The target is a ferredoxin from Candidatus Melainabacteria.

Target sequence: MPKILNLKQVWRDCIESCSDCHNVCVETAAYSLQQGGELSDAKHIAILYDCIDICQASINSMSRGSELANKICATCGNICEICANHCDMFDDSKVKDCARVCRECAAQCREMAAVSV

Starting nanobody, numbered sequentially along the chain: QVQLQESGGGLVQAGGSLRLSCAASGTISNLKAQGWYRQAPGKQREWVAGIFRGGSTVYADFVKGRFTISRDNAKNTVFLQMNSLKPEDTAVYYCNRRERYRRSSDNPWGKGTQVTVSS

Structure prediction before any mutation:
Amino acid sequence: MPKILNLKQVWRDCIESCSDCHNVCVETAAYSLQQGGELSDAKHIAILYDCIDICQASINSMSRGSELANKICATCGNICEICANHCDMFDDSKVKDCARVCRECAAQCREMAAVSV
Amino acid sequence: QVQLQESGGGLVQAGGSLRLSCAASGTISNLKAQGWYRQAPGKQREWVAGIFRGGSTVYADFVKGRFTISRDNAKNTVFLQMNSLKPEDTAVYYCNRRERYRRSSDNPWGKGTQVTVSS
Repeated sequence: MPKILNLKQVWRDCIESCSDCHNVCVETAAYSLQQGGELSDAKHIAILYDCIDICQASINSMSRGSELANKICATCGNICEICANHCDMFDDSKVKDCARVCRECAAQCREMAAVSV
Repeated sequence: QVQLQESGGGLVQAGGSLRLSCAASGTISNLKAQGWYRQAPGKQREWVAGIFRGGSTVYADFVKGRFTISRDNAKNTVFLQMNSLKPEDTAVYYCNRRERYRRSSDNPWGKGTQVTVSS
């Protein structure tokens, strides 16, 4: 088990990042559908939804103190990075902010996943 | 209220290097992250790099490996070391800081510092 003090700070930072990412991805999906055109592309919307789902699962797992939280966060990191890379393809200010949030979340999730048992 | 001042931009040949500075004045309580952004003519502003309160760093995919963000807490200053510069890096570079539980859109932007990379 990681030391309580170090785990508490890493978990709090990761929960905050996943919460921000979840909310921004929900907002960005709604925004993208309202804008239409290339932003309403099914792949774009699907990736945002996958990011929403894994961020919520990560928040739930970390909030419970689950011994599986590291594994769930590792997957969250991978999915958030994919989402960030995809969002960066659009020249839209809101989608680019979503890319930043997802990239930061991926980094925090990788740090959380790297905390050993 | 925090005031941010970007500096260190200029004209440089492709392949060259620049070091940007972002000096902050004021209180930095509730800091979540500090970051660099850029805006090229006719393009939306895009995030480049960030450094978390705890010191961990994160980079946009398109600049990873060429840029390094760092922080000097004693001087309340954030840096962006830019190496192997390309013409597509030409932009106005801005720093920003984000506080916990505030959206980044609520923070005012400064004047930025111009980086121009000639071929």

All structures and binding outcomes here are computed predictions, not measurements.

The first candidate puts R53K and R98N on the binder, and predicted binding falls sharply against the starting design, our initial baseline. R53 in CDR2 forms a salt bridge with the target's D13, while R98 in CDR3 forms one with E104, despite lying against the target's like-charged R100. Lysine keeps a positive charge and asparagine drops it, but the mutant cannot be placed reliably, and either change could be responsible.

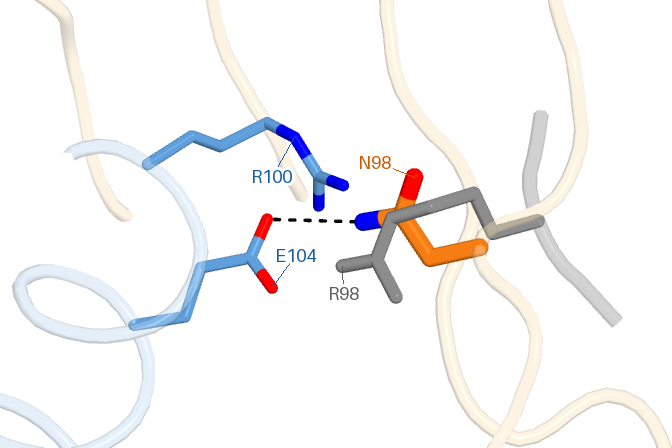
R98N near the target's R100 and E104, with the old side chain gray, the new one orange and target residues blue. The close-ups each come from a single predicted structure, whose polar contacts are dashed; the text counts only contacts that most of the models share.

Combine K32R with Y101F, and the binder should come out behind the baseline. In CDR1, the arginine gives up lysine's salt bridge to the target's D20 for one to E16 and a hydrogen bond to S17. In CDR3, phenylalanine loses tyrosine's faint touch on E16. Framework residue Q44 also lets go of the target's D91 and D92, so the effects reach beyond the mutated sites.

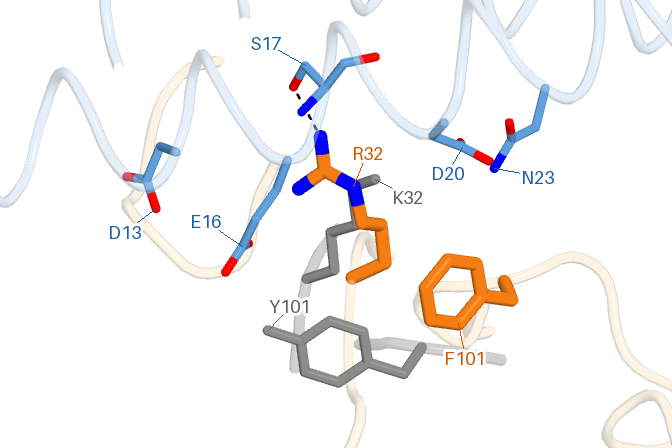
K32R and Y101F with the target's D13, E16, S17, D20 and N23.

The sequence containing V58L and R103L is predicted to bind far more loosely. V58 in CDR2 nestles against the target's R103, E104 and A107, whereas the binder's own R103, in CDR3, only grazes E27. Leucine may be too long for valine's spot, though with paired mutations and no dependable pose that is a guess.

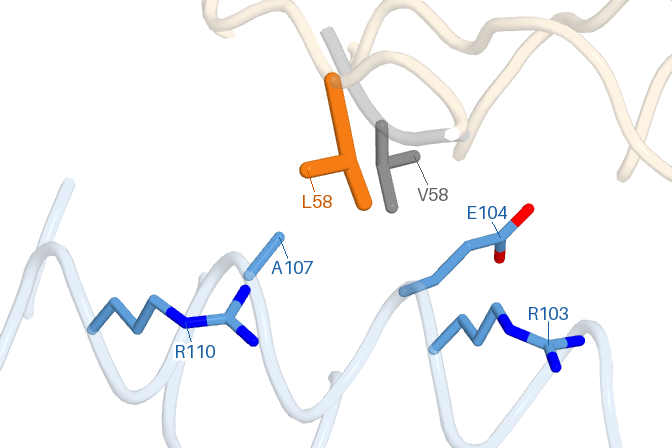
V58L beside the target's R103, E104, A107 and R110.

If we introduce Y101G, we can expect tighter binding. The tyrosine hardly reaches the target's E16, but glycine hydrogen-bonds to it through the backbone. The binder's K32 gains a salt bridge to E16 too, and its R103 settles against D20 and V24. Shedding the ring plausibly lets CDR3 sit closer, and this becomes the baseline.

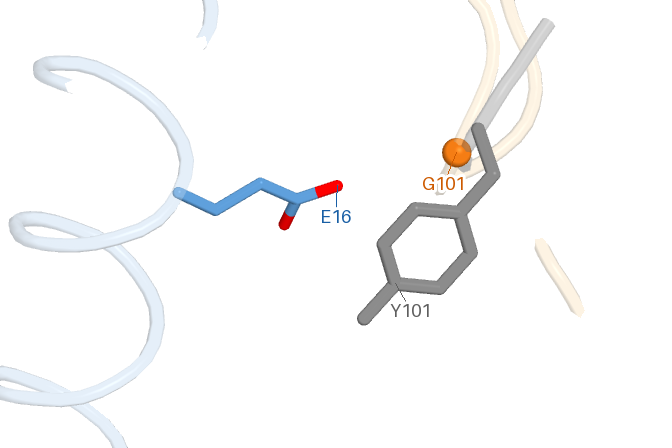
Y101G and the target's E16.

With K32H and Y59D on the binder, predicted binding goes down. Histidine, shorter than lysine and mostly neutral, rests against the target's E16 and D20 without the salt bridge to E16. Aspartate at 59, in CDR2, loses a marginal contact with the target's R103. The pose shifts, giving the binder's W47 and F52 new contacts but pulling Q44 off D91 and D92.

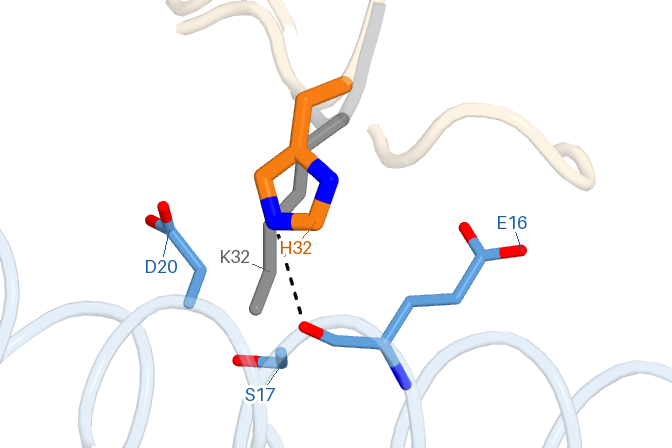
K32H near the target's E16, S17 and D20, with the old binder laid onto the new pose.

Tested alone, F52W should trail the baseline. This CDR2 phenylalanine lies against the target's E104 and Q108, and tryptophan keeps both while reaching E16 and S17. Yet the binder's K32 loses its salt bridge to E16, and Q44 leaves D91. The larger ring may disturb the surrounding fit more than its extra reach is worth.

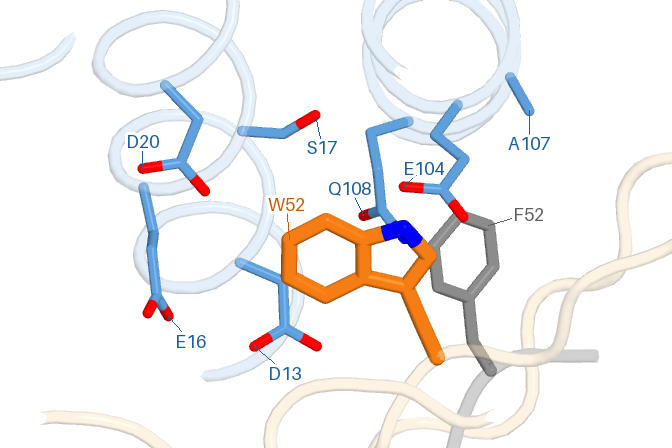
F52W among the target's D13, E16, S17, D20, E104, A107 and Q108.

A binder carrying F52S and S56K is modelled to hold the target much more weakly. Serine at 52 keeps none of the ring's contacts. Lysine at 56, also in CDR2, abandons a hydrogen bond to the target's E111 and lies against V115. With both footholds gone, the nanobody adopts a different pose.

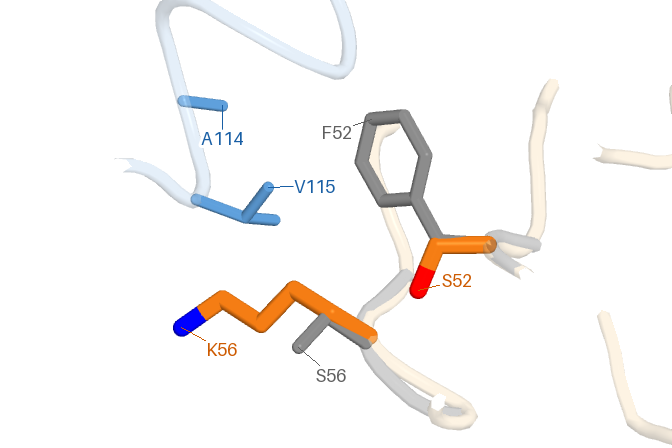
F52S and S56K with the target's A114 and V115, the old binder laid onto the new pose.

Introduce V58E, and we should see much looser binding. Valine contacts the target's R103 and A107, and no trustworthy pose emerges for glutamate. Pairing with that arginine might look attractive, but the target's E104 is also close. A compact, uncharged side chain probably suits the spot better, which would fit the earlier leucine candidate too.

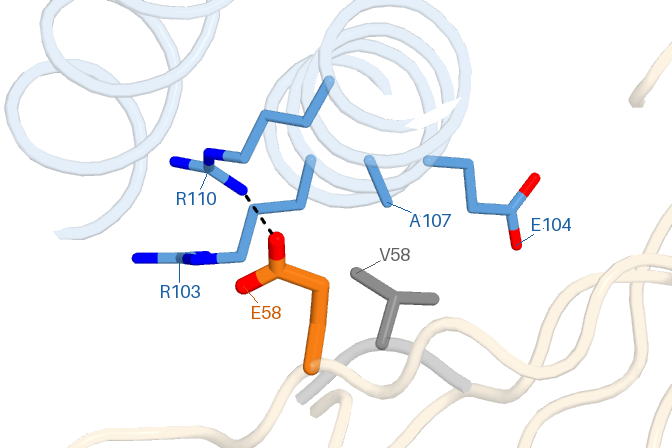
V58E beside the target's R103, E104, A107 and R110.

S56Y on the binder sends predicted binding steeply down. Serine hydrogen-bonds to the target's E111, and although tyrosine also has a hydroxyl, it holds it at the far end of a bulky ring. Crowding is a reasonable suspicion, but the modelled complex is too uncertain to show it.

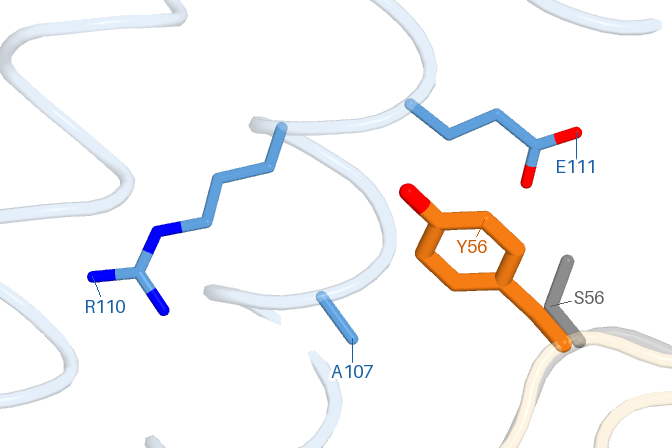
S56Y near the target's A107, R110 and E111.

A candidate with R100Y in the binder's CDR3 should land far behind the baseline. Arginine forms salt bridges with the target's D13 and E16, while tyrosine offers a hydrogen bond to D13 and rests on E16. The binder's R53 picks up a salt bridge to D13, but K32 loses its own to E16 and Q44 leaves D91. A rigid ring may fit poorly where a flexible chain sat.

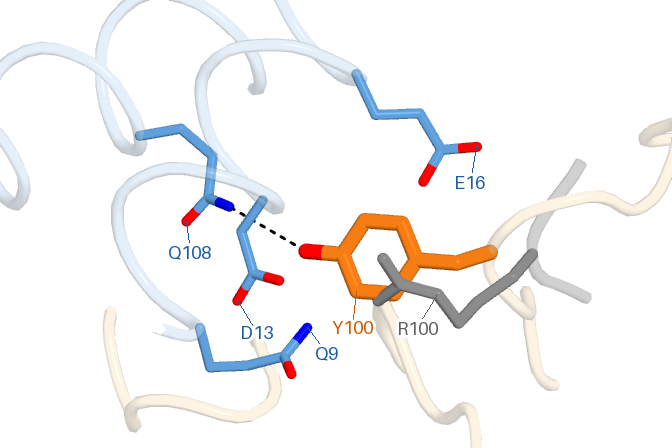
R100Y with the target's Q9, D13, E16 and Q108.

The sequence containing F52L is predicted to bind more tightly. Leucine keeps the contacts with the target's E104 and Q108 and adds A107, suggesting that a branched hydrophobic chain fits this helix better than a ring. The binder's R53 engages Q9 and D13, and Q44 trades D91 for a hydrogen bond to S93. K32's salt bridge to E16 goes, so neither it nor the D91 contact looks essential. F52L joins Y101G in the baseline.

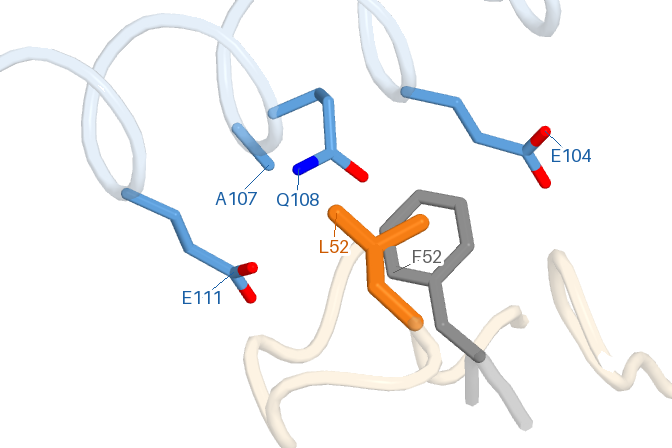
F52L against the target's E104, A107, Q108 and E111.

If we make L52F and G54L together, we can expect far looser binding. The reversal undoes leucine's fit against the target's E104, A107 and Q108, and a bulky side chain replaces a CDR2 glycine that just brushes E111. No credible pose results. Since earlier designs dock with F52, suspicion falls on G54L, though it is not tested alone.

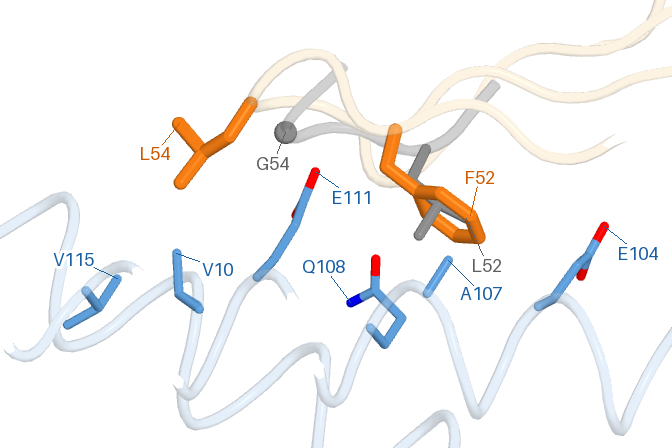
L52F and G54L with the target's V10, E104, A107, Q108, E111 and V115.

L52Q plus R100A on the binder lowers predicted binding. Glutamine is about leucine's size but polar, and it only skims the target's E104 and Q108. Alanine scarcely reaches E16, which arginine lay against. Both sites lose packing, so the cost cannot be assigned to one.

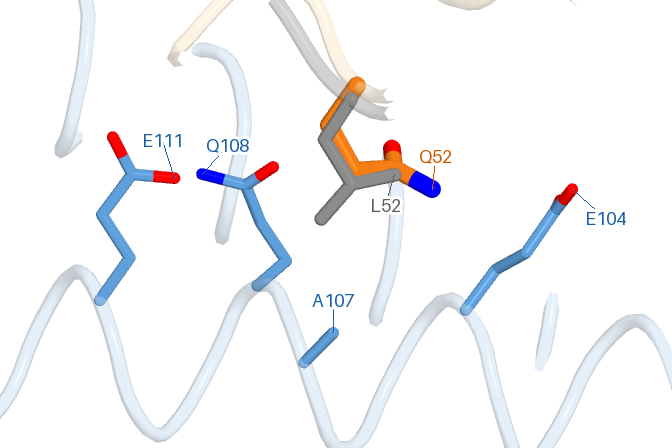
L52Q near the target's E104, A107, Q108 and E111.

Put R53N and S56H to the test, and the pair should fall short of the baseline. Short, neutral asparagine loses arginine's contact with the target's Q9 and salt bridge to D13. Histidine still hydrogen-bonds to E111, but the backbone bond that S56 made there disappears. The binder's L52 also slips off A107, and Q44 off S93.

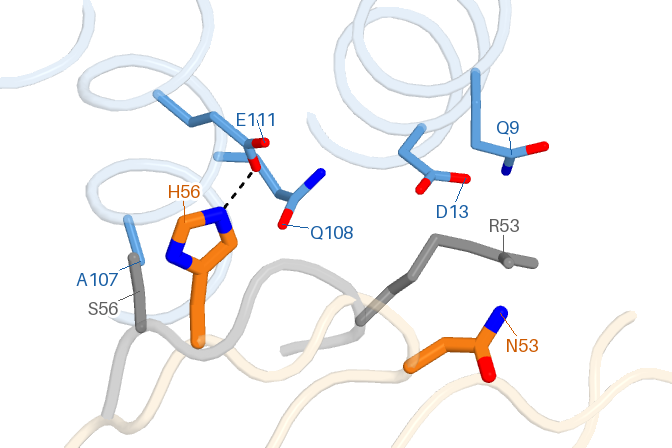
S56H and R53N with the target's Q9, D13, A107, Q108 and E111.

The sequence containing R102K is predicted to bind about as tightly as before. Neither residue makes lasting contact with the target from this CDR3 position, and the charge is preserved. The baseline keeps its arginine.

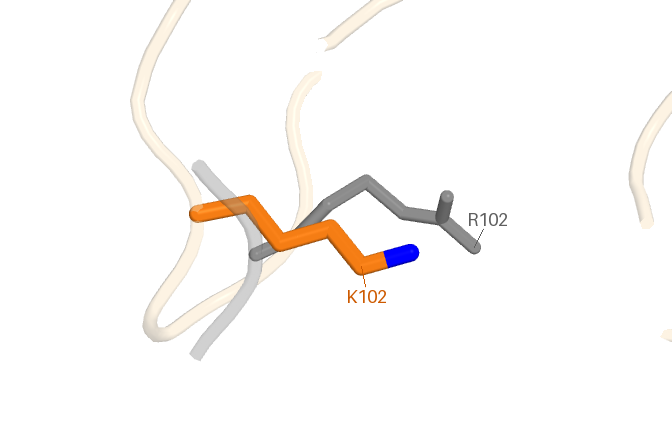
R102K, with the old binder laid onto the new pose and no target residue close enough to draw.

If we introduce K32Y, we should see steady binding. Lysine's contact with the target's E16 and salt bridge to D20 give way to glancing contacts with D13 and D20, while the binder's R53 leans on D13. The contacts do not fully explain the tie, but a charge at 32 appears dispensable here. The mutation is not kept.

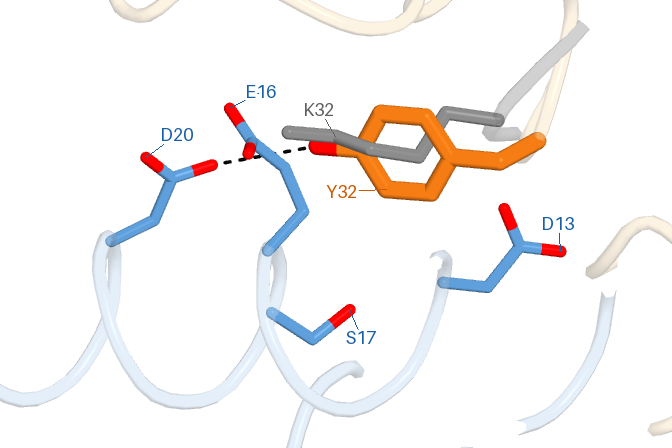
K32Y near the target's D13, E16, S17 and D20.

With Y59F and R100M on the binder, predicted binding rises. Phenylalanine grazes the target's R103 just as tyrosine did. Methionine lies against both D13 and E16, where the arginine in this baseline touched only E16, and the binder's K32 regains its salt bridge to E16. A long, flexible chain may matter more than charge at 100, although the gain belongs to the pair. Both mutations are kept.

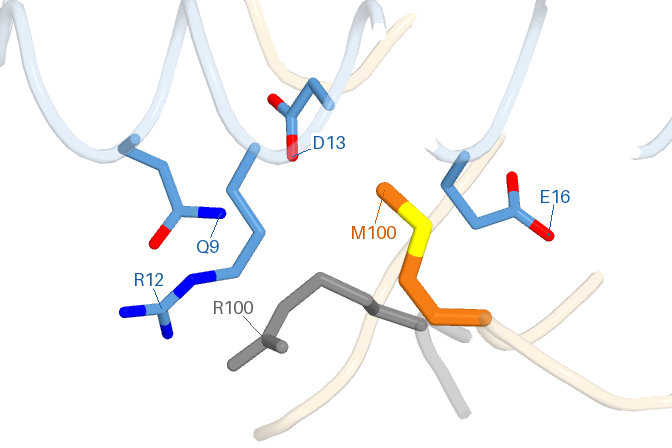
R100M with the target's Q9, R12, D13 and E16.

The best design overall carries F52L, Y59F, R100M and Y101G. It has a confidently modelled interface and is predicted to bind far better than the start.

Final sequence: QVQLQESGGGLVQAGGSLRLSCAASGTISNLKAQGWYRQAPGKQREWVAGILRGGSTVFADFVKGRFTISRDNAKNTVFLQMNSLKPEDTAVYYCNRREMGRRSSDNPWGKGTQVTVSS

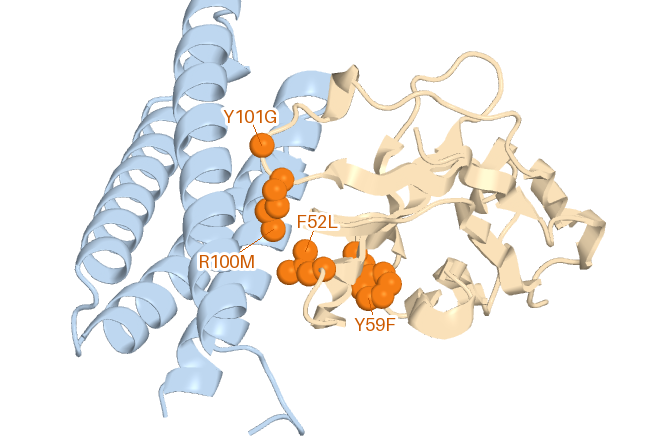
The final complex, with the target pale blue, the binder pale orange and side chains that differ from the start as orange spheres.

For this target, the predictions favor a close fit against two helical patches. On the acidic one, binder R53 pairs with D13, flexible M100 lies across D13 and E16, and G101 offers its backbone to E16. K32 bridges E16 and D20, though tyrosine does about as well there.

On the other patch, they favor a medium-sized hydrophobic residue at binder position 52 against E104, A107 and Q108, a small hydrogen-bonding serine at 56 for E111, and a compact valine at 58. Binder R98 pairs with E104. The framework completes the interface, with Y37 and W47 meeting the target's R100 and Q44 bonding to S93, though those three are never mutated.

The predictions disfavor tryptophan at binder position 52, tyrosine at 56 or 100, and glutamate at 58. Polar residues at 52, bulk at 54 and replacements for R53 or R98 also look risky, although that evidence comes only from paired mutations.